# Reshaping a nanobody against a flavodoxin-like domain

The target was a flavodoxin-like domain-containing protein from unclassified Candidatus Epulonipiscium.

Target sequence: MKTLVVYYSLQGNTKKVAEIIADELGADLLEIKPIKPYSVMSALTIGKAQIKKSAAPEIQNTNVELNKYHEIIIGTPVWWFTFAPPIRAFIRKHDLSRKPIKLFCTHAGNKGTALEDLKNFIGDKNIRSTKDFYTGQKTFRPIKKDAWSTIEANVRNWVKRK

Starting nanobody, numbered sequentially: QVQLVESGGGLVQPGGSLRLSCAASGFTISSYFMYWVRQAPGKGPEWLSHMTPSSDFAKYTDSVKGRFTISRDNAKNTLYLQMNSLKPDDTAVYYCVARGVNVGSKHYWGQGTQVTVSS

In silico complex, binder last:
Amino acid sequence: MKTLVVYYSLQGNTKKVAEIIADELGADLLEIKPIKPYSVMSALTIGKAQIKKSAAPEIQNTNVELNKYHEIIIGTPVWWFTFAPPIRAFIRKHDLSRKPIKLFCTHAGNKGTALEDLKNFIGDKNIRSTKDFYTGQKTFRPIKKDAWSTIEANVRNWVKRK
Amino acid sequence: QVQLVESGGGLVQPGGSLRLSCAASGFTISSYFMYWVRQAPGKGPEWLSHMTPSSDFAKYTDSVKGRFTISRDNAKNTLYLQMNSLKPDDTAVYYCVARGVNVGSKHYWGQGTQVTVSS
């Protein structure tokens, strides 16, 4: 049984969580890559404007065959209390209606409505589980090593639940 | 061509140390799960340790925890295994393994390097 983890990550926190999931489940990874990469500053500015307008950046084309996967896990950082615009771009391009879906987000202490907004955008019919992870942020205050060992355990325990 | 080449094996006395190297070519190890696996004579493969692509997180099997240390140098595209406090039971061929996780990625094995721990 094969799982695909689809994620966007700016500073690597969502990527680390996605990698832990792939290690636990033997899953494949698909990184969503905007054509114009964000910086921290453009995420705060351009990303905010995109969120306000429910807009999305152009993303690199993927030729992923979703029919090869039994389950999809979607991961996003929290930007301005919701999911990041690159995730919207991916969901608009792909039919997820036939797959069980799990959602996760990474945040610096406030998940906002990110998982609820994403669930509503996808449609909650196939959403099996959601989970937030307090990963902190790298720009202002790095996470201590001990915090990542705890996060790793929580991630592995979450994805093992049916 | 993708290649993993292990080196640094040899004969060492009990209590000694060795550092194994695994030089990769044809792909970038920073994008792969990297593993050390060993196979002792007459036994199946044993996973020893691995690292995720983007983090310093390392996992170890219980029999080597505290004695072996996995690391990587992305600039040299090389994976390492520092082996301390070696025991005769550590005698095996040691393999470097790369597991791709991106859609379409493959799984690669090195040729192995012999480690012999004996008086």
């Amino acid at each position: 049984m094969k799982t695909l983890v689809v994620y966007y990550s700016l500073q690597g926190n969502t990527k680390k969580v996605a990698e832990i999931i792939a290690d636990e489940l033997g899953a494949d990874l698909l990184e969503i890559k905007p054509i114009k990469p964000y910086s921290v500053m453009s995420a705060l500015t351009i990303g905010k404007a995109q969120i306000k307008k429910s807009a999305a950046p152009e993303i690199q084309n993927t030729n992923v065959e979703l029919n090869k996967y039994h389950e999809i896990i979607i991961g996003t950082p929290v930007w301005w209390f919701t999911f990041a615009p690159p995730i919207r771009a991916f969901i608009r391009k792909h039919d997820l209606s036939r797959k069980p879906i799990k959602l996760f987000c990474t945040h610096a202490g406030n998940k906002g409505t990110a998982l609820e907004d994403l669930k509503n955008f996808i449609g909650d019919k196939n959403i099996r589980s959601t989970k937030d992870f307090y990963t902190g942020q790298k720009t202002f205050r790095p996470i201590k090593k001990d915090a990542w060992s705890t996060i790793e355990a929580n991630v592995r325990n979450w994805v093992k639940r049916k | 061509q993708v290649q993993l080449v292990e080196s640094g094996g040899g004969l060492v006395q009990p209590g000694g140390s060795l550092r194994l190297s695994c030089a990769a070519s044809g792909f970038t190890i920073s994008s792969y799960f990297m593993y050390w696996v060993r196979q002792a004579p007459g036994k199946g493969p044993e996973w020893l340790s691995h690292m995720t692509p983007s983090s310093d997180f390392a996992k170890y099997t219980d029999s080597v925890k505290g004695r072996f240390t996995i690391s990587r140098d992305n600039a040299k595209n090389t994976l390492y295994l520092q082996m301390n406090s070696l025991k005769p039971d550590d005698t095996a061929v040691y393999y470097c393994v790369a597991r791709g996780v991106n859609v379409g990625s493959k799984h690669y094995w090195g040729q192995g390097t012999q480690v012999t721990v004996s008086s």

All structures and outcomes here were computed, not measured.

## 1. F33Y/F57R

The binder's F33, in CDR1, lay against target A22 and D23, while F57, in CDR2, touched target W148. With F33Y/F57R, predicted binding became far looser. No reliable pose emerged. Both sites may dislike added polarity, though either substitution could have been responsible.

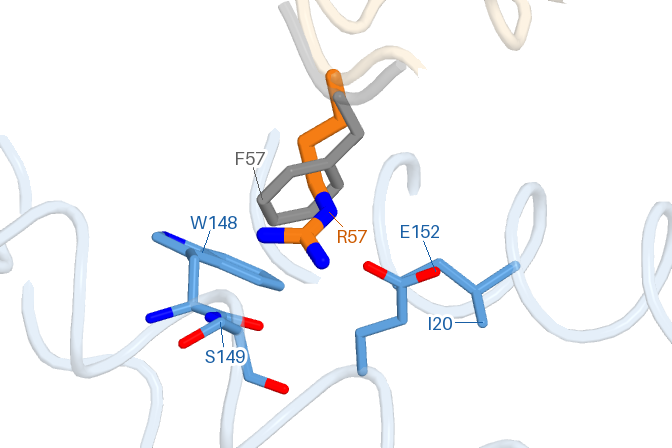
F57R overlaid on the parent's pose near target I20, W148, S149 and E152, with the old side chain gray, the new one orange and target residues blue. Dashes in these pictures mark polar contacts in a single prediction; the text counts only contacts that most of the models share.

## 2. K59N/N102V

K59, in CDR2, sat near the like-charged target R156, and N102, in CDR3, grazed target L29. The binder was changed by K59N/N102V, and a large predicted impairment followed. Its placement became uncertain, so any relief of charge repulsion apparently did not compensate.

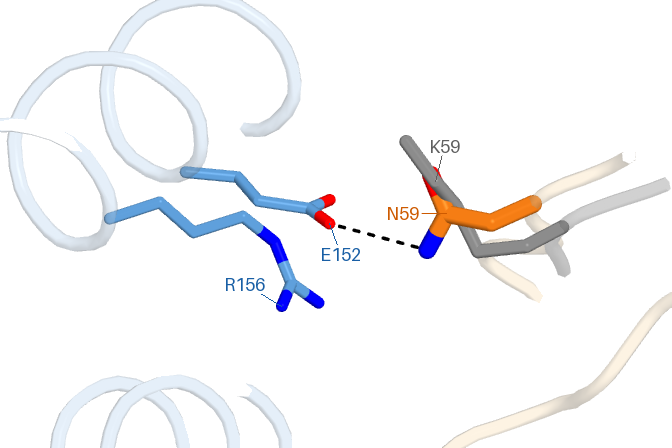
K59N beside target E152 and R156.

## 3. T52L/V101A

T52, in CDR2, only brushed target E19. V101, in CDR3, packed against target L29 and shared a backbone hydrogen bond with it. T52L/V101A was predicted to enhance affinity greatly, and this mutant became the parent.

L52 settled against the target helix at E19, I20 and D23, probably burying more nonpolar surface. A101 kept valine's contacts, while binder V103 gained a backbone bond to L29 and contact with target V64. The smaller alanine may have let CDR3 seat better, but the two contributions were not separated.

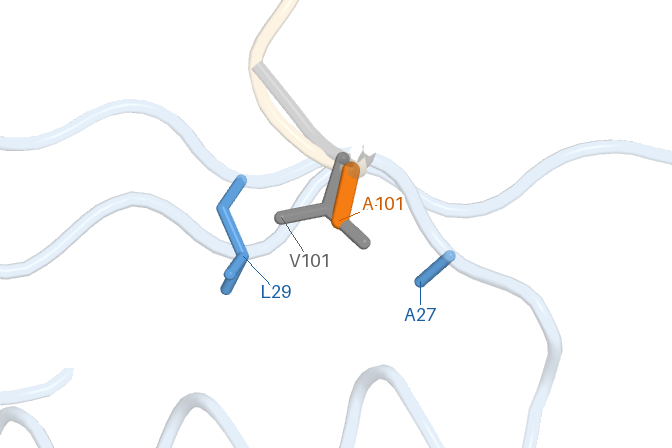
V101A beside target A27 and L29.

## 4. Y35F/P53E

Y35, in CDR1, lightly touched target D23, and P53, in CDR2, rested on target E19. When Y35F/P53E entered the parent, modelled binding weakened sharply. F35 made no persistent contact. E53 formed a salt bridge with target K15 but also crowded the negative E19, and binder F57 reached target K16. Repulsion, or losing proline's rigidity or tyrosine's hydroxyl, may have outweighed these gains.

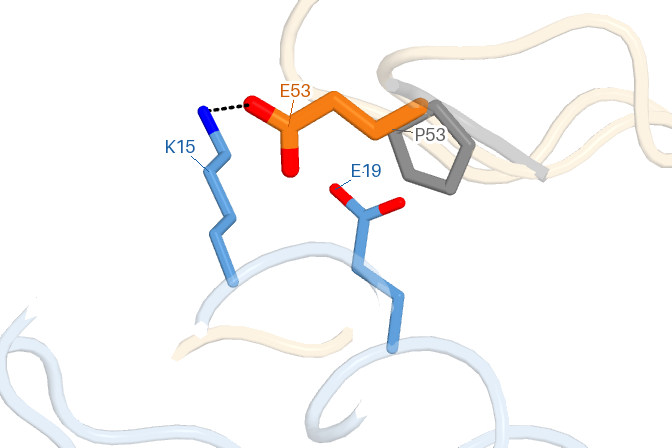
P53E with target K15 and E19.

## 5. L52G/S54G/F57S/V103P

In CDR2, L52 covered target E19, I20 and D23, S54 hydrogen-bonded to E19 through backbone and side chain, and F57 now touched target I20, W148 and E152. V103 held target L29 and V64. Relative to the parent, these four substitutions greatly weakened the predicted association. The pose was unresolved, plausibly because so much of CDR2's contact surface had been stripped away.

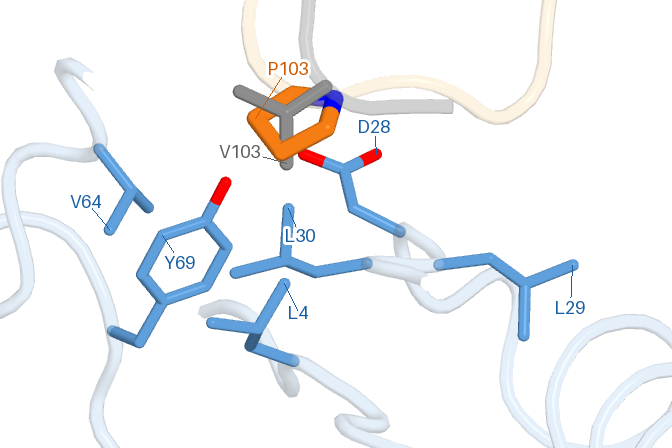
V103P among target L4, D28, L29, L30, V64 and Y69.

## 6. H50R/S54R

H50, in CDR2, packed against and hydrogen-bonded to target D23, while S54 gripped target E19. On introducing H50R/S54R, we saw much looser computed binding. No dependable complex was found. Although arginine complements acidic residues, it was probably too long for these close contacts, and at position 54 it also neared target K15 and K16.

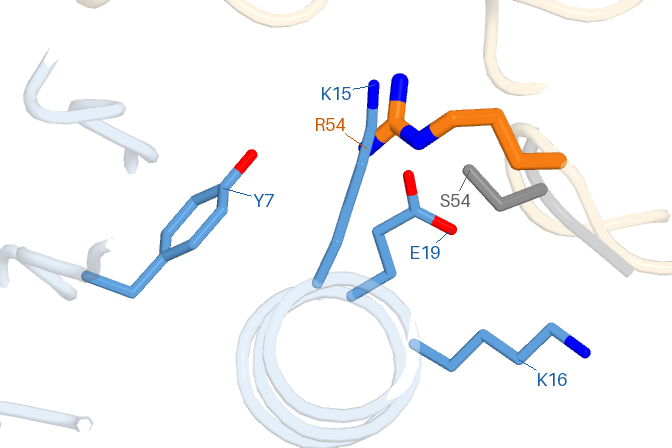
S54R overlaid on the parent's pose near target Y7, K15, K16 and E19.

## 7. P53K/S54D

Both P53 and S54 contacted target E19. Changing them by P53K/S54D severely impaired predicted binding. The binder had no convincing placement. Aspartate would replace a hydroxyl donor with a negative charge facing E19, while lysine might repel target K15.

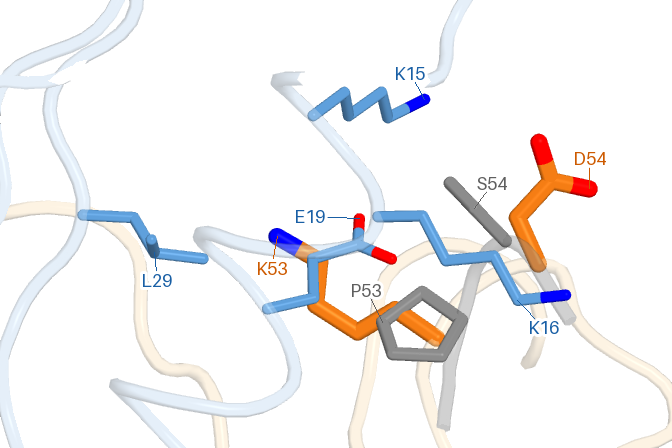
P53K and S54D near target K15, K16, E19 and L29.

## 8. S55T/F57L/G100L/V103P

S55 in CDR2 and G100 in CDR3 had no stable contacts. F57 touched target I20, W148 and E152, and V103 engaged target L29 and V64. The combination was predicted to enhance affinity and became the parent.

T55 now packed against target K16 and W148, while L57 retained I20 and E152. P103, lacking an amide hydrogen, gave up the L29 backbone bond but packed against target D28 and V64. L100 made no lasting contact. Binder F33 gained L29 and S54 gained K16, while L52 left E19. Redistributed packing may explain the improvement, and proline's acceptance here pointed to CDR2 as mutant 5's problem.

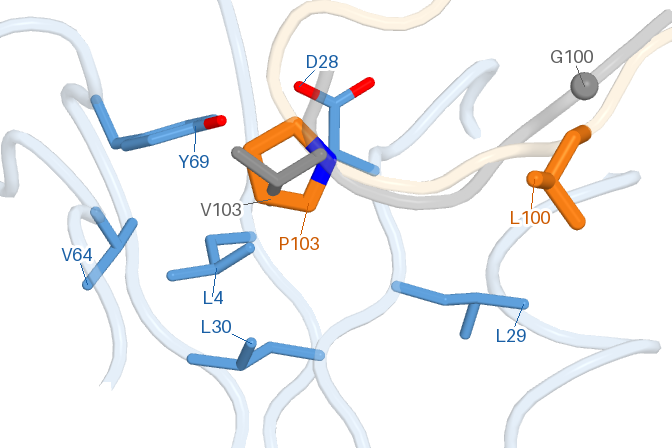
V103P and G100L near target L4, D28, L29, L30, V64 and Y69.

## 9. F33N/L52I/S54P/L57F

F33 spanned target E19, D23 and L29. L52 touched target I20 and D23, S54 engaged K16 and E19, and L57 met I20 and E152. With all four substituted, modelled binding was drastically weakened. No trustworthy pose remained. Proline removed both of serine's hydrogen-bond donors and asparagine removed an aromatic ring, either of which could have been costly.

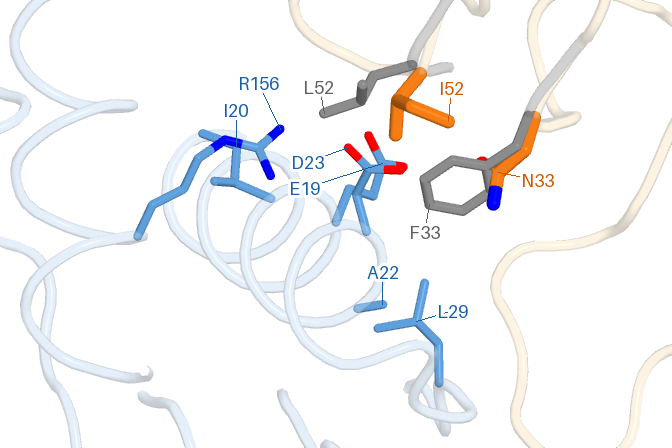
F33N and L52I overlaid on the parent's pose near target E19, I20, A22, D23, L29 and R156.

## 10. D56G/N102T

D56, in CDR2, had no regular partner, and N102 skimmed target D28 and L29. Relative to the parent, D56G/N102T strengthened the predicted association, and both were carried forward. Neither new residue added contacts, and binder L57 lost target I20, so the contacts did not explain the gain. Glycine may have eased the CDR2 turn.

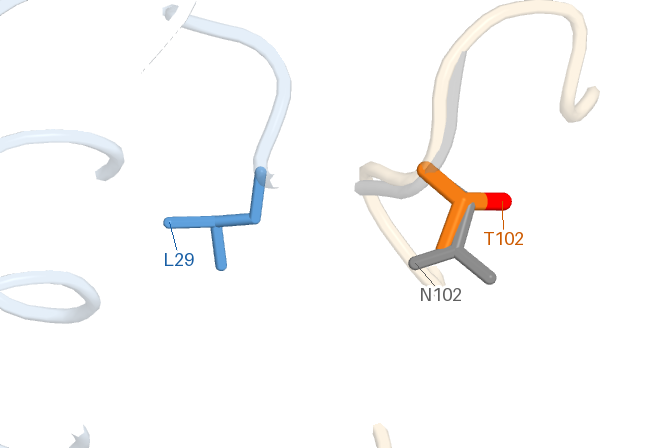
N102T beside target L29.

## 11. Y35D/L52P/A101L/G104P

Y35 grazed target D23, L52 packed against target I20 and D23, A101 paired with target L29, and G104, in CDR3, brushed target D28. Introducing these substitutions gave far looser predicted binding.

L101 kept the L29 contacts, but P52 scarcely reached the helix, and D35 and P104 had no steady partners. Binder K59 traded a salt bridge with target E152 for one with E24, R99 traded its hydrogen bond to target A27's backbone for a salt bridge with D23, and T55 left W148. The new ion pairs apparently could not replace the lost packing.

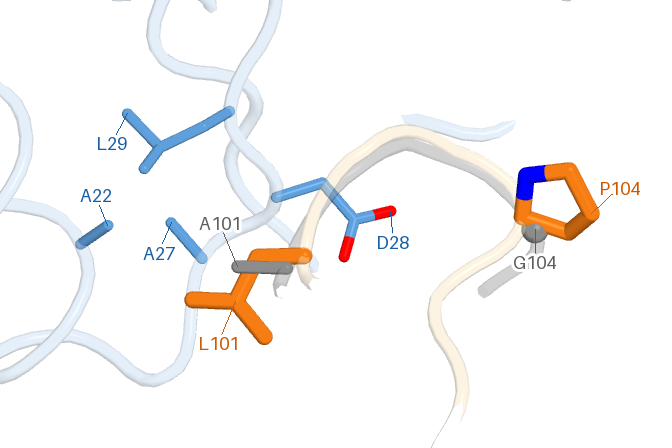
A101L and G104P near target A22, A27, D28 and L29.

## 12. A101F/H107P

A101 lay along target L29, whereas H107, in CDR3, had no consistent contact. A101F/H107P had essentially no net effect on predicted binding, and the parent was retained. F101 preserved the L29 interactions and reached target A22, while P107 remained unengaged. Binder R99 lost its bond to target A27, perhaps offsetting the extra packing.

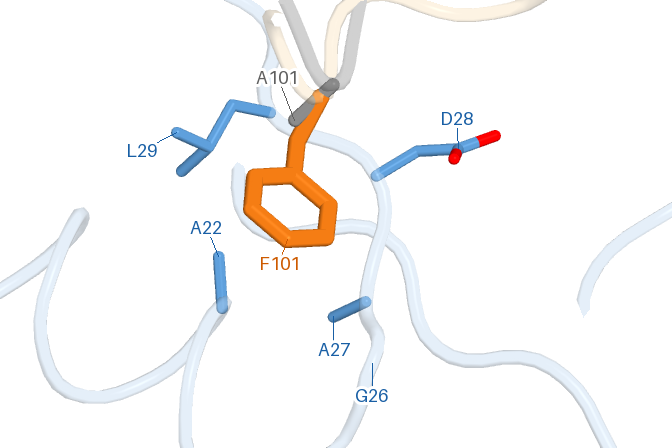
A101F among target A22, G26, A27, D28 and L29.

## 13. G56F/G104S

G56 made no steady contact, and G104 only skirted target D28. G56F/G104S was predicted to reduce affinity. Neither new side chain engaged the target. Binder L57 regained target I20, but P103 lost target D28. One or both glycines may have permitted a useful backbone conformation.

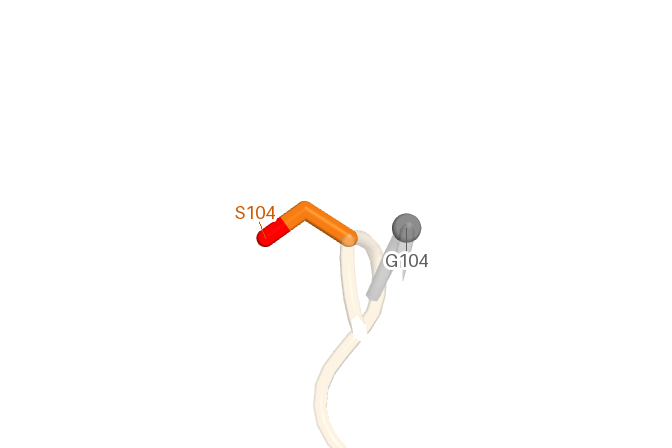
G104S, with no target residue close enough to draw.

## 14. F33I/S54N

F33 bridged target E19, D23 and L29, while S54 touched target K16 and hydrogen-bonded to E19. When F33I/S54N entered the parent, computed binding deteriorated greatly. The pose could not be established. Isoleucine stayed nonpolar and asparagine could still donate hydrogen bonds, suggesting that shape mattered at one or both sites.

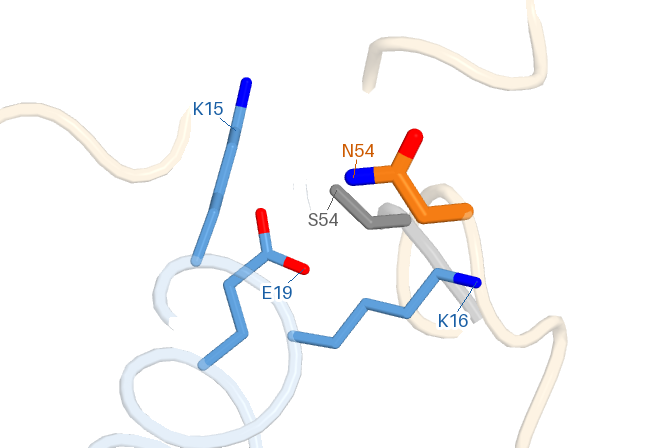
S54N near target K15, K16 and E19.

## 15. L57N/A101Y

L57 rested against target E152, and A101 against target L29. Relative to the parent, L57N/A101Y greatly weakened the predicted association. N57 hydrogen-bonded to E152. Y101 reproduced F101's contacts with A22 and L29, again with loss of binder R99's bond to target A27. Since the phenylalanine mutant was neutral, suspicion fell on lost nonpolar packing at 57 or on tyrosine's hydroxyl.

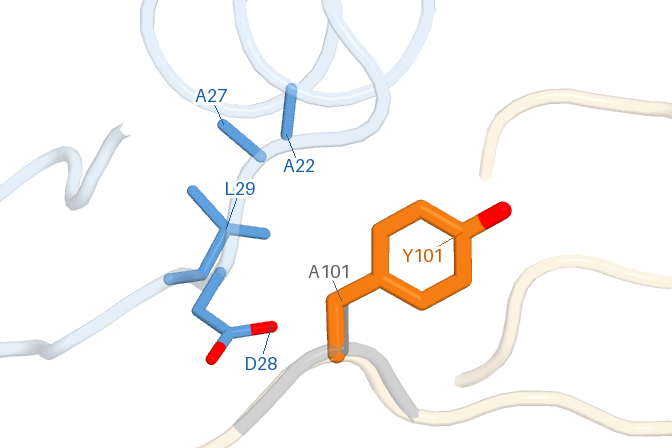
A101Y near target A22, A27, D28 and L29.

## What the predictions favored

The best design was mutant 10, carrying T52L/S55T/D56G/F57L/G100L/V101A/N102T/V103P. It had a confidently modelled interface and was predicted to bind far better than the starting nanobody.

Final sequence: QVQLVESGGGLVQPGGSLRLSCAASGFTISSYFMYWVRQAPGKGPEWLSHMLPSTGLAKYTDSVKGRFTISRDNAKNTLYLQMNSLKPDDTAVYYCVARLATPGSKHYWGQGTQVTVSS

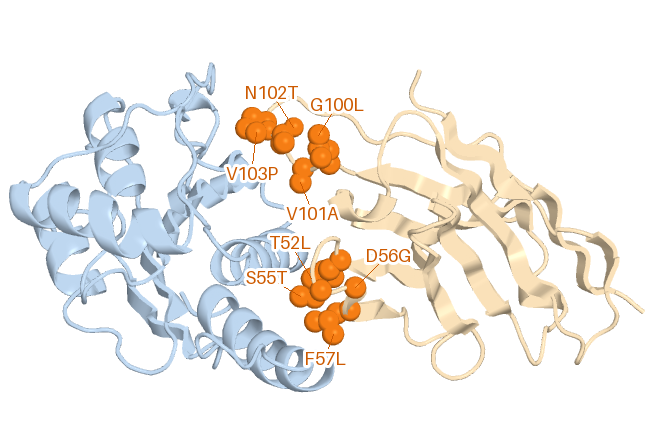
The final complex, with the target pale blue, the binder pale orange and side chains differing from the start as orange spheres.

Against the target's K16–D23 helical face, the predictions favored an aromatic F33, hydrogen bonding from H50 to D23, a nonpolar L52, a rigid P53 and a small S54 donating hydrogen bonds to E19. Every mutant altering 33 or 54 lost a reliable pose, although none changed either alone. Toward target W148 and E152, they favored compact packing from T55 and L57, with K59 supplying a salt bridge.

In CDR3, the preferred arrangement paired position 101's backbone with target L29, bonded R99 to target A27 and packed P103 against target D28 and V64. Alanine sufficed at 101, and every mutant with leucine or an aromatic there lost the R99 bond. The predictions favored keeping glycine at 56 and 104, and avoiding charges at 53 and 54, polar residues at 57, and new salt bridges bought at the expense of close packing.